The target was the STAS domain-containing protein from Armatimonadota bacterium, possibly a single domain of it.

Target sequence: MMPNDDAFTTWISTLDDAPVAIVYLCGELDTAGVTLLLADLKEVINGNRSILFDAHLLSYIDATGLSALSSVQKALKDTGRGACIVGAHGLLERILVLSGAEGVFKRYETADEAIAEVGNPGW

Starting minibinder: SEEIFELLVEVNQELAAFLQRIIERLREEGGDEDDIDEAERMKAKLLANPDDEDVMEEANELIERFLN

A model of the two together, with the target as the first chain:
Amino acid sequence: MMPNDDAFTTWISTLDDAPVAIVYLCGELDTAGVTLLLADLKEVINGNRSILFDAHLLSYIDATGLSALSSVQKALKDTGRGACIVGAHGLLERILVLSGAEGVFKRYETADEAIAEVGNPGW
Amino acid sequence: SEEIFELLVEVNQELAAFLQRIIERLREEGGDEDDIDEAERMKAKLLANPDDEDVMEEANELIERFLN
């Protein structure tokens, strides 16, 4: 058992043929993870791409974690961009309902579904 | 680092909004007035301390109690 190995990580893949960055969320997105996430996303937020949050590997998220995703979405919206979520499951689905935020993010099962709709209203 | 600070302030505001939605739900459902008062105080504390991660964690602990 290695409790210190449960750090939140992200990685980012930018697409050549769509104005989208895929942000993979891995591990536990709590208050400590939020600081790491925002540091990793700084350049994407300041750029010109919309964000696809891939949550397939997200094992835990709390209210601060969801609030961070929402704050990123608002920052992108201010510049005509959007953020969506693919692979929402478990705690993320539950906290979206509790927060009343299930309508804030367009949600898709796969990245291909999300990418096919990029540029559409509401994305 | 100053860009991170600004983003954390926005996260704090979204967390306060999350608490506000919980407060509204508790009022609609006839929830415990002590719970509503506690949530109101936590919201005020968040807004008074816009980049304090310890205050954010305190808010998370309160919200988890409502999730049970």

All structures and binding outcomes here were computed, and none came from an assay.

## Design 1: R21K

Arg21, in the binder's first helix, rested against target Ser99 and hydrogen-bonded to its backbone. R21K made no predicted difference to complex formation, so the starting design remained the template, the best so far and the basis for further replacements. Lysine kept the charge but lost the bond and only grazed Ser99, suggesting that the bond contributed little.

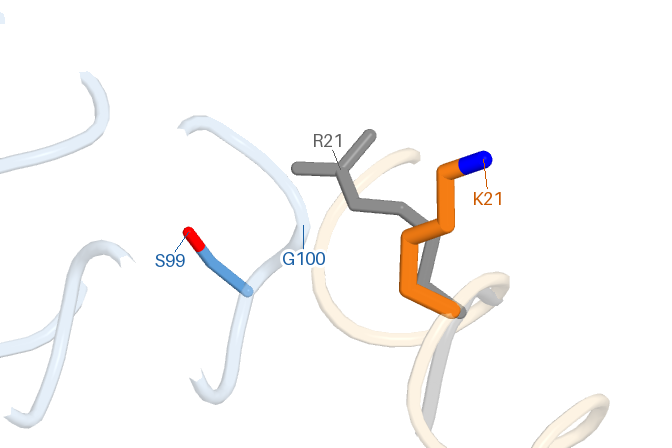
R21K beside target Ser99 and Gly100, with the old side chain gray, the new one orange and target residues blue. Here and below, any dashes link polar atoms that lie close in one sampled model; the discussion ignores those that don't recur across predictions.

## Design 2: R25Q

One turn along, binder Arg25 lay against target Leu98 and hydrogen-bonded to its backbone. With R25Q introduced, the computed verdict was no change, and the template stayed. The shorter glutamine made no lasting contact with the target, so this arginine also appeared dispensable.

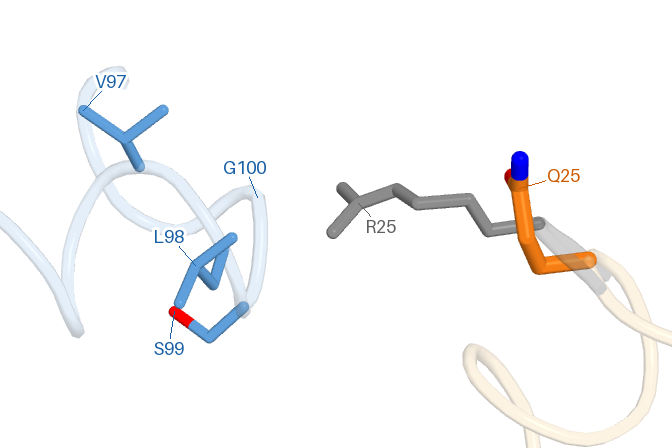
R25Q with target Val97, Leu98, Ser99 and Gly100.

## Design 3: N60R

Asn60, in the binder's third helix, hydrogen-bonded to target Thr31, Asp62 and Thr64 and to the backbone of Ala63 and Thr64. The N60R variant was predicted to be less able to bind and was dropped. Arginine formed a salt bridge with Asp62 but gave up the hydrogen-bond network. Asparagine's short amide, which both donates and accepts hydrogen bonds, probably fitted this spot better than a long, charged side chain.

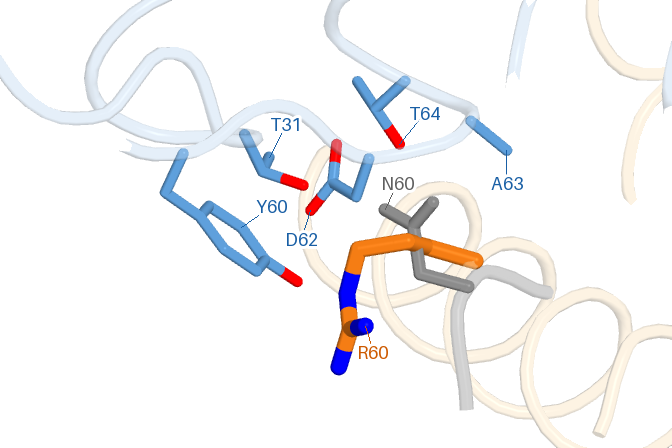
N60R with target Thr31, Tyr60, Asp62, Ala63 and Thr64.

## Design 4: E14S

Binder Glu14, in the first helix, lay along target Ser67, Ser70 and Ser71 and formed a salt bridge with Lys74. Much weaker binding was computed for E14S, and it was rejected. No reliable placement of the binder emerged. Serine presumably lacked both the reach to cover the target's serines and the charge to pair with Lys74.

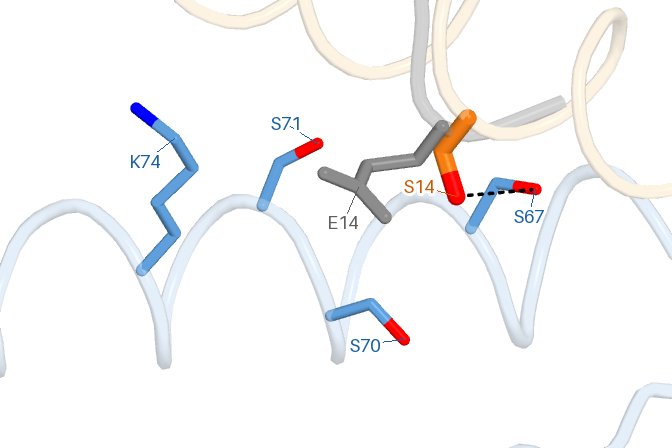
E14S with target Ser67, Ser70, Ser71 and Lys74.

## Design 5: E14I

E14I put a branched hydrocarbon in place of the same glutamate, the partner of target Lys74. Against the template, this variant was predicted to be the weaker binder and was set aside. Its position on the target was again uncertain. Isoleucine's bulk may have made the loss smaller than with serine, but both results pointed to a need for the carboxylate on this polar patch.

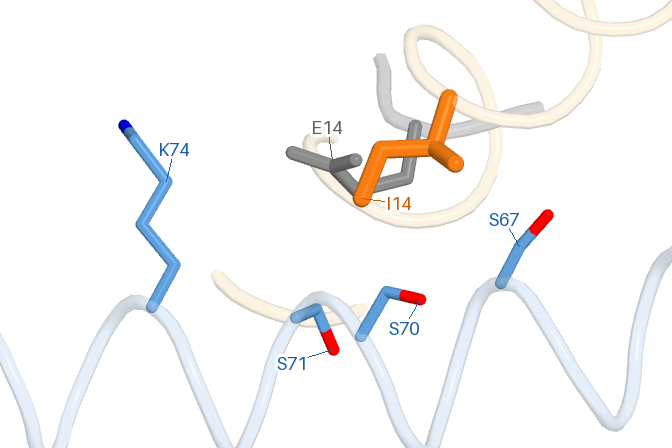
E14I with target Ser67, Ser70, Ser71 and Lys74.

## Design 6: L8A

Leu8, in the binder's first helix, sat against target Leu38. The predicted consequence of L8A was a loss in complex formation, so Leu8 was kept. Alanine scarcely reached Leu38, and binder Glu3 and Ile4 lost their packing against target Lys42 and Ala39. The leucine likely helped seat this end of the helix through nonpolar contact.

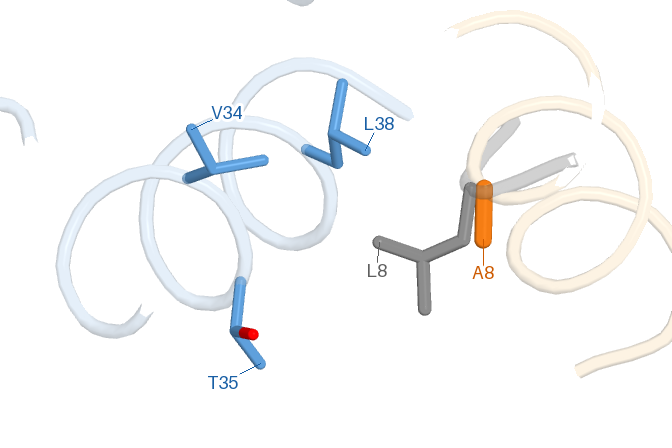
L8A with target Val34, Thr35 and Leu38.

## Design 7: F18A

Binder Phe18 covered a largely hydrophobic patch of target Ala63, Leu66, Ile95, Leu98 and Ser99. When F18A was introduced, predicted binding was about the same, and the template stood. Alanine only brushed Ser99. New contacts elsewhere may have compensated, including a salt bridge from binder Glu10 to target Lys74 and a hydrogen bond from binder Arg25 to the backbone of target Val97. Extensive contact did not necessarily make a residue essential.

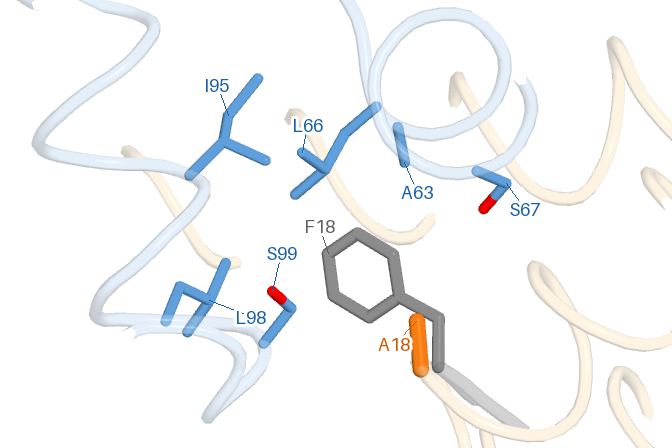
F18A with target Ala63, Leu66, Ser67, Ile95, Leu98 and Ser99.

## Design 8: L7H and I63V

Binder Leu7 touched target Leu38 and Ile45, while binder Ile63, in the third helix, touched target Ala63. Together, L7H and I63V were expected to leave the binder about as able to bind, and neither was carried forward. Histidine held Leu38 but lost Ile45, and the smaller valine still reached Ala63. Both positions seemed to have some latitude, though their separate effects were unknown.

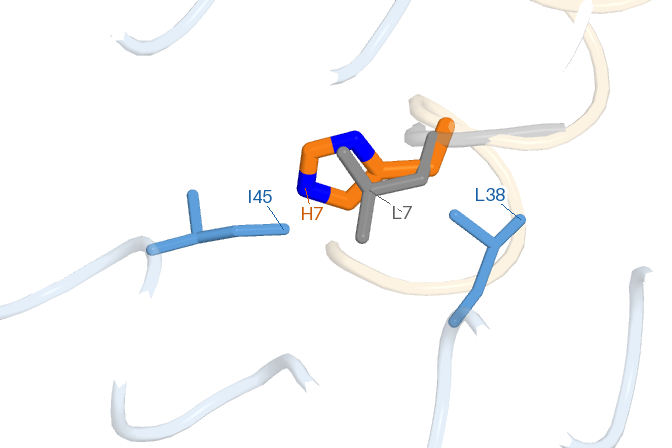
L7H with target Leu38 and Ile45.

## Design 9: V11Y

Val11, in the binder's first helix, nestled against target Val34, Ser67 and Ala68. The computed result for V11Y was far weaker binding, and it was discarded. The binder could not be placed with confidence. Valine probably occupied a tight space between helices, with no room for an aromatic ring.

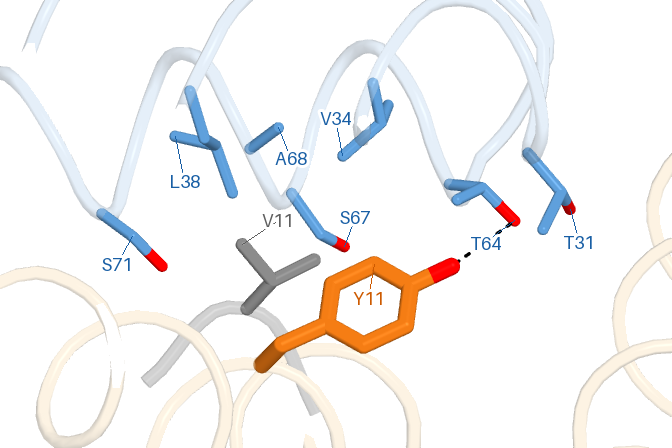
V11Y with target Thr31, Val34, Leu38, Thr64, Ser67, Ala68 and Ser71.

## Design 10: L7Y and L8Y

L7Y and L8Y replaced the binder leucines that both met target Leu38, with Leu7 also reaching Ile45. Relative to the template, the variant was modelled as the poorer binder and was not kept. Tyr7 retained both partners, whereas Tyr8 left Leu38 and hydrogen-bonded to target Thr35, which lost its bond to binder Glu53. Lost packing at position 8 would agree with L8A, but neither tyrosine was tested alone.

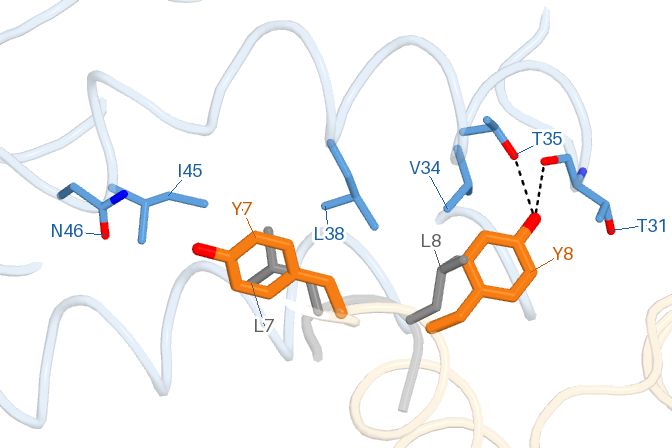
L7Y and L8Y with target Thr31, Val34, Thr35, Leu38, Ile45 and Asn46.

## Design 11: R21V

R21V returned to the binder arginine that lay on target Ser99 and bonded to its backbone. For complex formation, the prediction was a gain, and this design became the template. Valine packed against Ser99 without the hydrogen bond. Since lysine had made no difference, a compact, uncharged group may have suited this edge better than a flexible, positive one, though the contacts alone did not explain the gain.

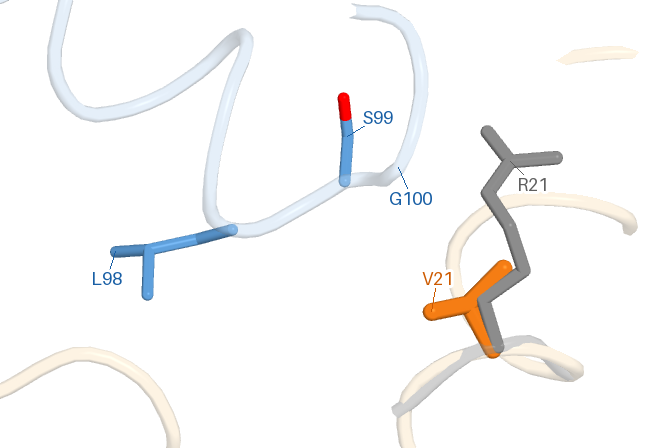
R21V with target Leu98, Ser99 and Gly100.

## Design 12: E64M

Binder Glu64, in the third helix, hydrogen-bonded to Tyr60 in a target loop. With E64M added, the computed verdict was a large improvement, and the new template carried both R21V and E64M. Methionine gave up that bond and settled against target Asp62 and Ala63. In the binder's first helix, Leu15, Phe18 and Ile22 gained packing on target Ser67, Leu66 and Leu98, respectively. The likely benefit was nonpolar packing together with removal of a negative charge near Asp62.

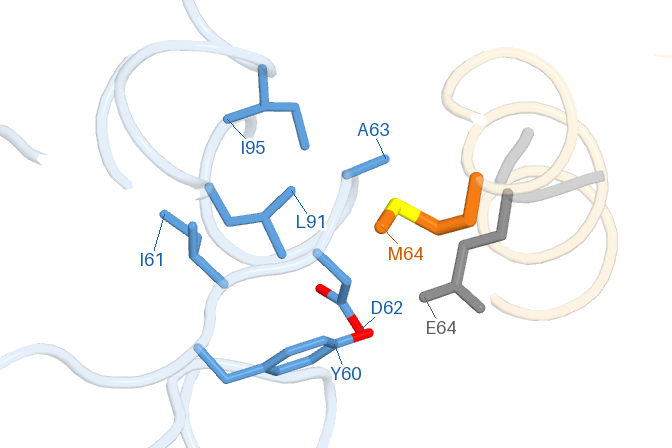
E64M with target Tyr60, Ile61, Asp62, Ala63, Leu91 and Ile95.

## Design 13: E57K

Binder Glu57, also in the third helix, hydrogen-bonded to target Thr31. The E57K variant was predicted to bind about equally well, leaving the template unchanged. Lysine leaned on Thr31 without that bond, and binder Asn60 gained a hydrogen bond to target Thr64. The sign of the charge here apparently mattered little.

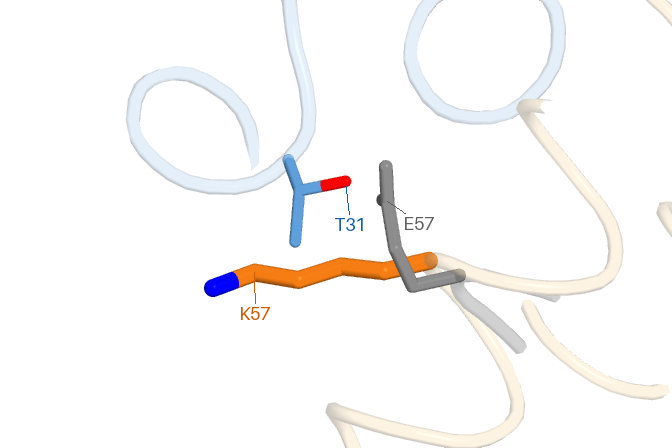
E57K with target Thr31.

## Design 14: L67I

Near the binder's C-terminus, Leu67 contacted target Leu91 and Leu98 and made a backbone hydrogen bond with Arg94. Essentially unaltered binding was computed for L67I, and leucine stayed. Isoleucine preserved the bond and the Leu98 contact while trading Leu91 for Ile95. This hydrophobic surface seemed to accept either shape.

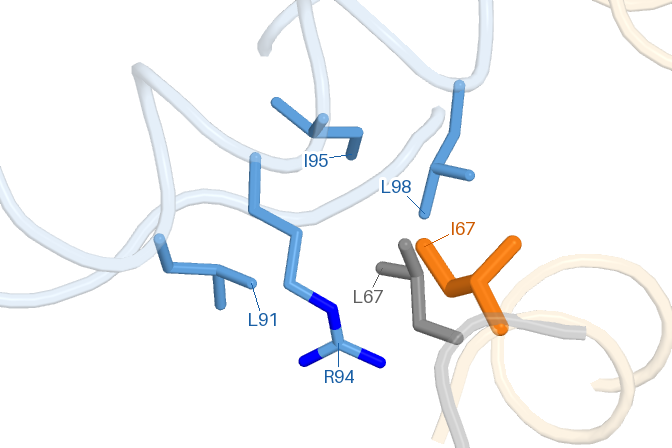
L67I with target Leu91, Arg94, Ile95 and Leu98.

## Design 15: E10G

Binder Glu10, in the first helix, only skimmed target Ser71 and Lys74. Compared with the template, E10G was predicted to be an equally good binder and was not adopted. Glycine remained marginally in touch with Ser71, and binder Glu14 gained packing against Lys74. Glu10 had probably contributed little to the interface.

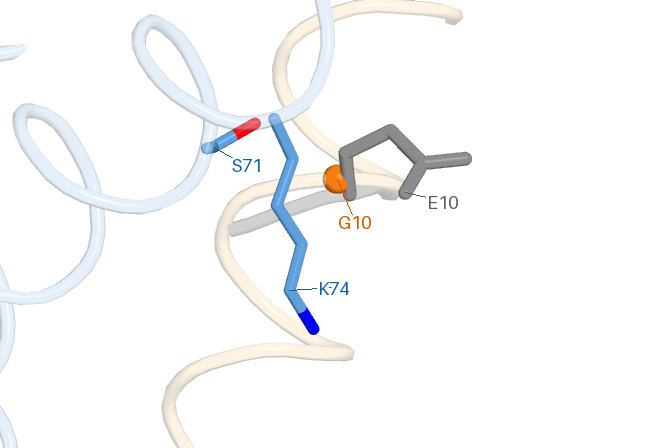
E10G with target Ser71 and Lys74.

## Design 16: E3L and E10G

This design combined E3L with E10G. Binder Glu3 had rested on target Lys42, and Glu10 had lightly touched Ser71 and Lys74. The pair brought a predicted gain in complex formation, and both entered the template. Leu3 packed against Lys42 and reached Ile45, while binder Leu7 added contact with target Val72 and a backbone hydrogen bond with Ser71. Because E10G alone had been neutral, the gain probably came from leucine covering Ile45 and the hydrocarbon stem of Lys42, although it might have depended on Gly10.

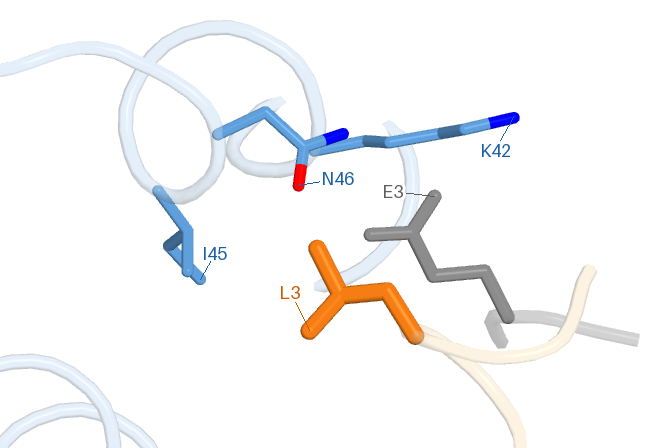
E3L with target Lys42, Ile45 and Asn46.

## Design 17: N60Y

In this template, binder Asn60 hydrogen-bonded to target Asp62 and Thr64 and to the backbone of Ala63 and Thr64. Introducing N60Y severely impaired predicted binding, and the template was retained. No dependable arrangement of the complex was found. Like arginine, tyrosine was probably too large to reproduce asparagine's close-range bonds.

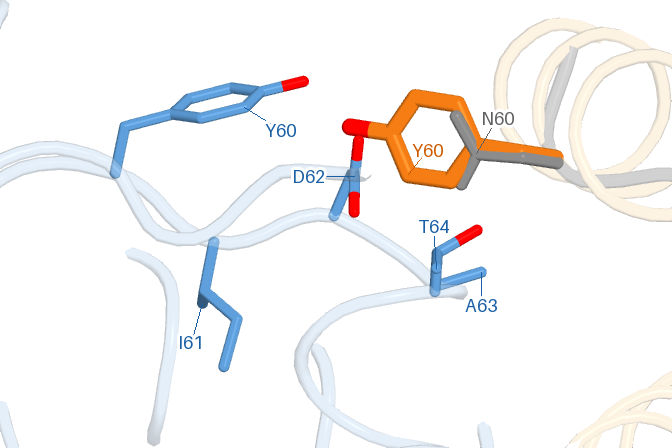
N60Y laid onto the template's pose, with target Tyr60, Ile61, Asp62, Ala63 and Thr64.

## Final design and target preferences

Design 16, carrying E3L, E10G, R21V and E64M, was the best overall. It was predicted to bind far better than the start, with a confidently modelled interface.

Final sequence: SELIFELLVGVNQELAAFLQVIIERLREEGGDEDDIDEAERMKAKLLANPDDEDVMEEANELIMRFLN

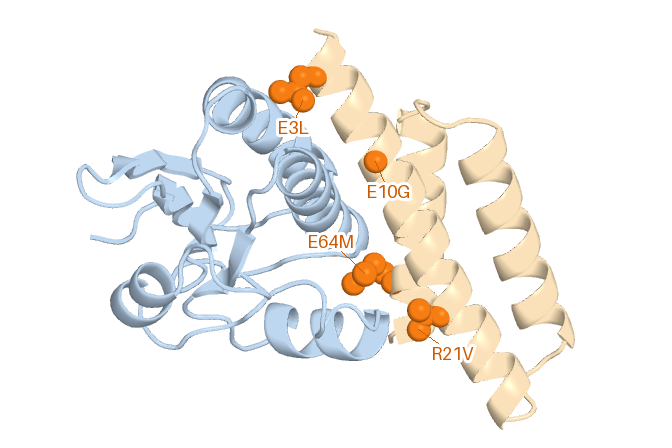
The final complex, with the target pale blue, the binder pale orange and side chains differing from the start as orange spheres.

The predictions favored a binder with polar anchors flanked by nonpolar packing. The anchors were Glu14, whose carboxylate paired with target Lys74, and Asn60, whose short amide bonded to the target from Asp62 to Thr64. In the first helix, they favored a small side chain such as valine at position 11, leucine at 8 against target Leu38, valine at 21 beside target Ser99, and leucine at 3, tested only with Gly10, against target Lys42 and Ile45. The largest gain came from uncharged methionine at binder position 64, beside target Asp62 and Ala63.

Binder positions 10, 18, 25, 57 and 67 tolerated the replacements tried, as did 7 and 63 with the L7H and I63V pair. The predictions argued against bulky residues at 11 or 60, removing the acid at 14, shrinking Leu8, placing tyrosines at both 7 and 8, and keeping glutamate at 64.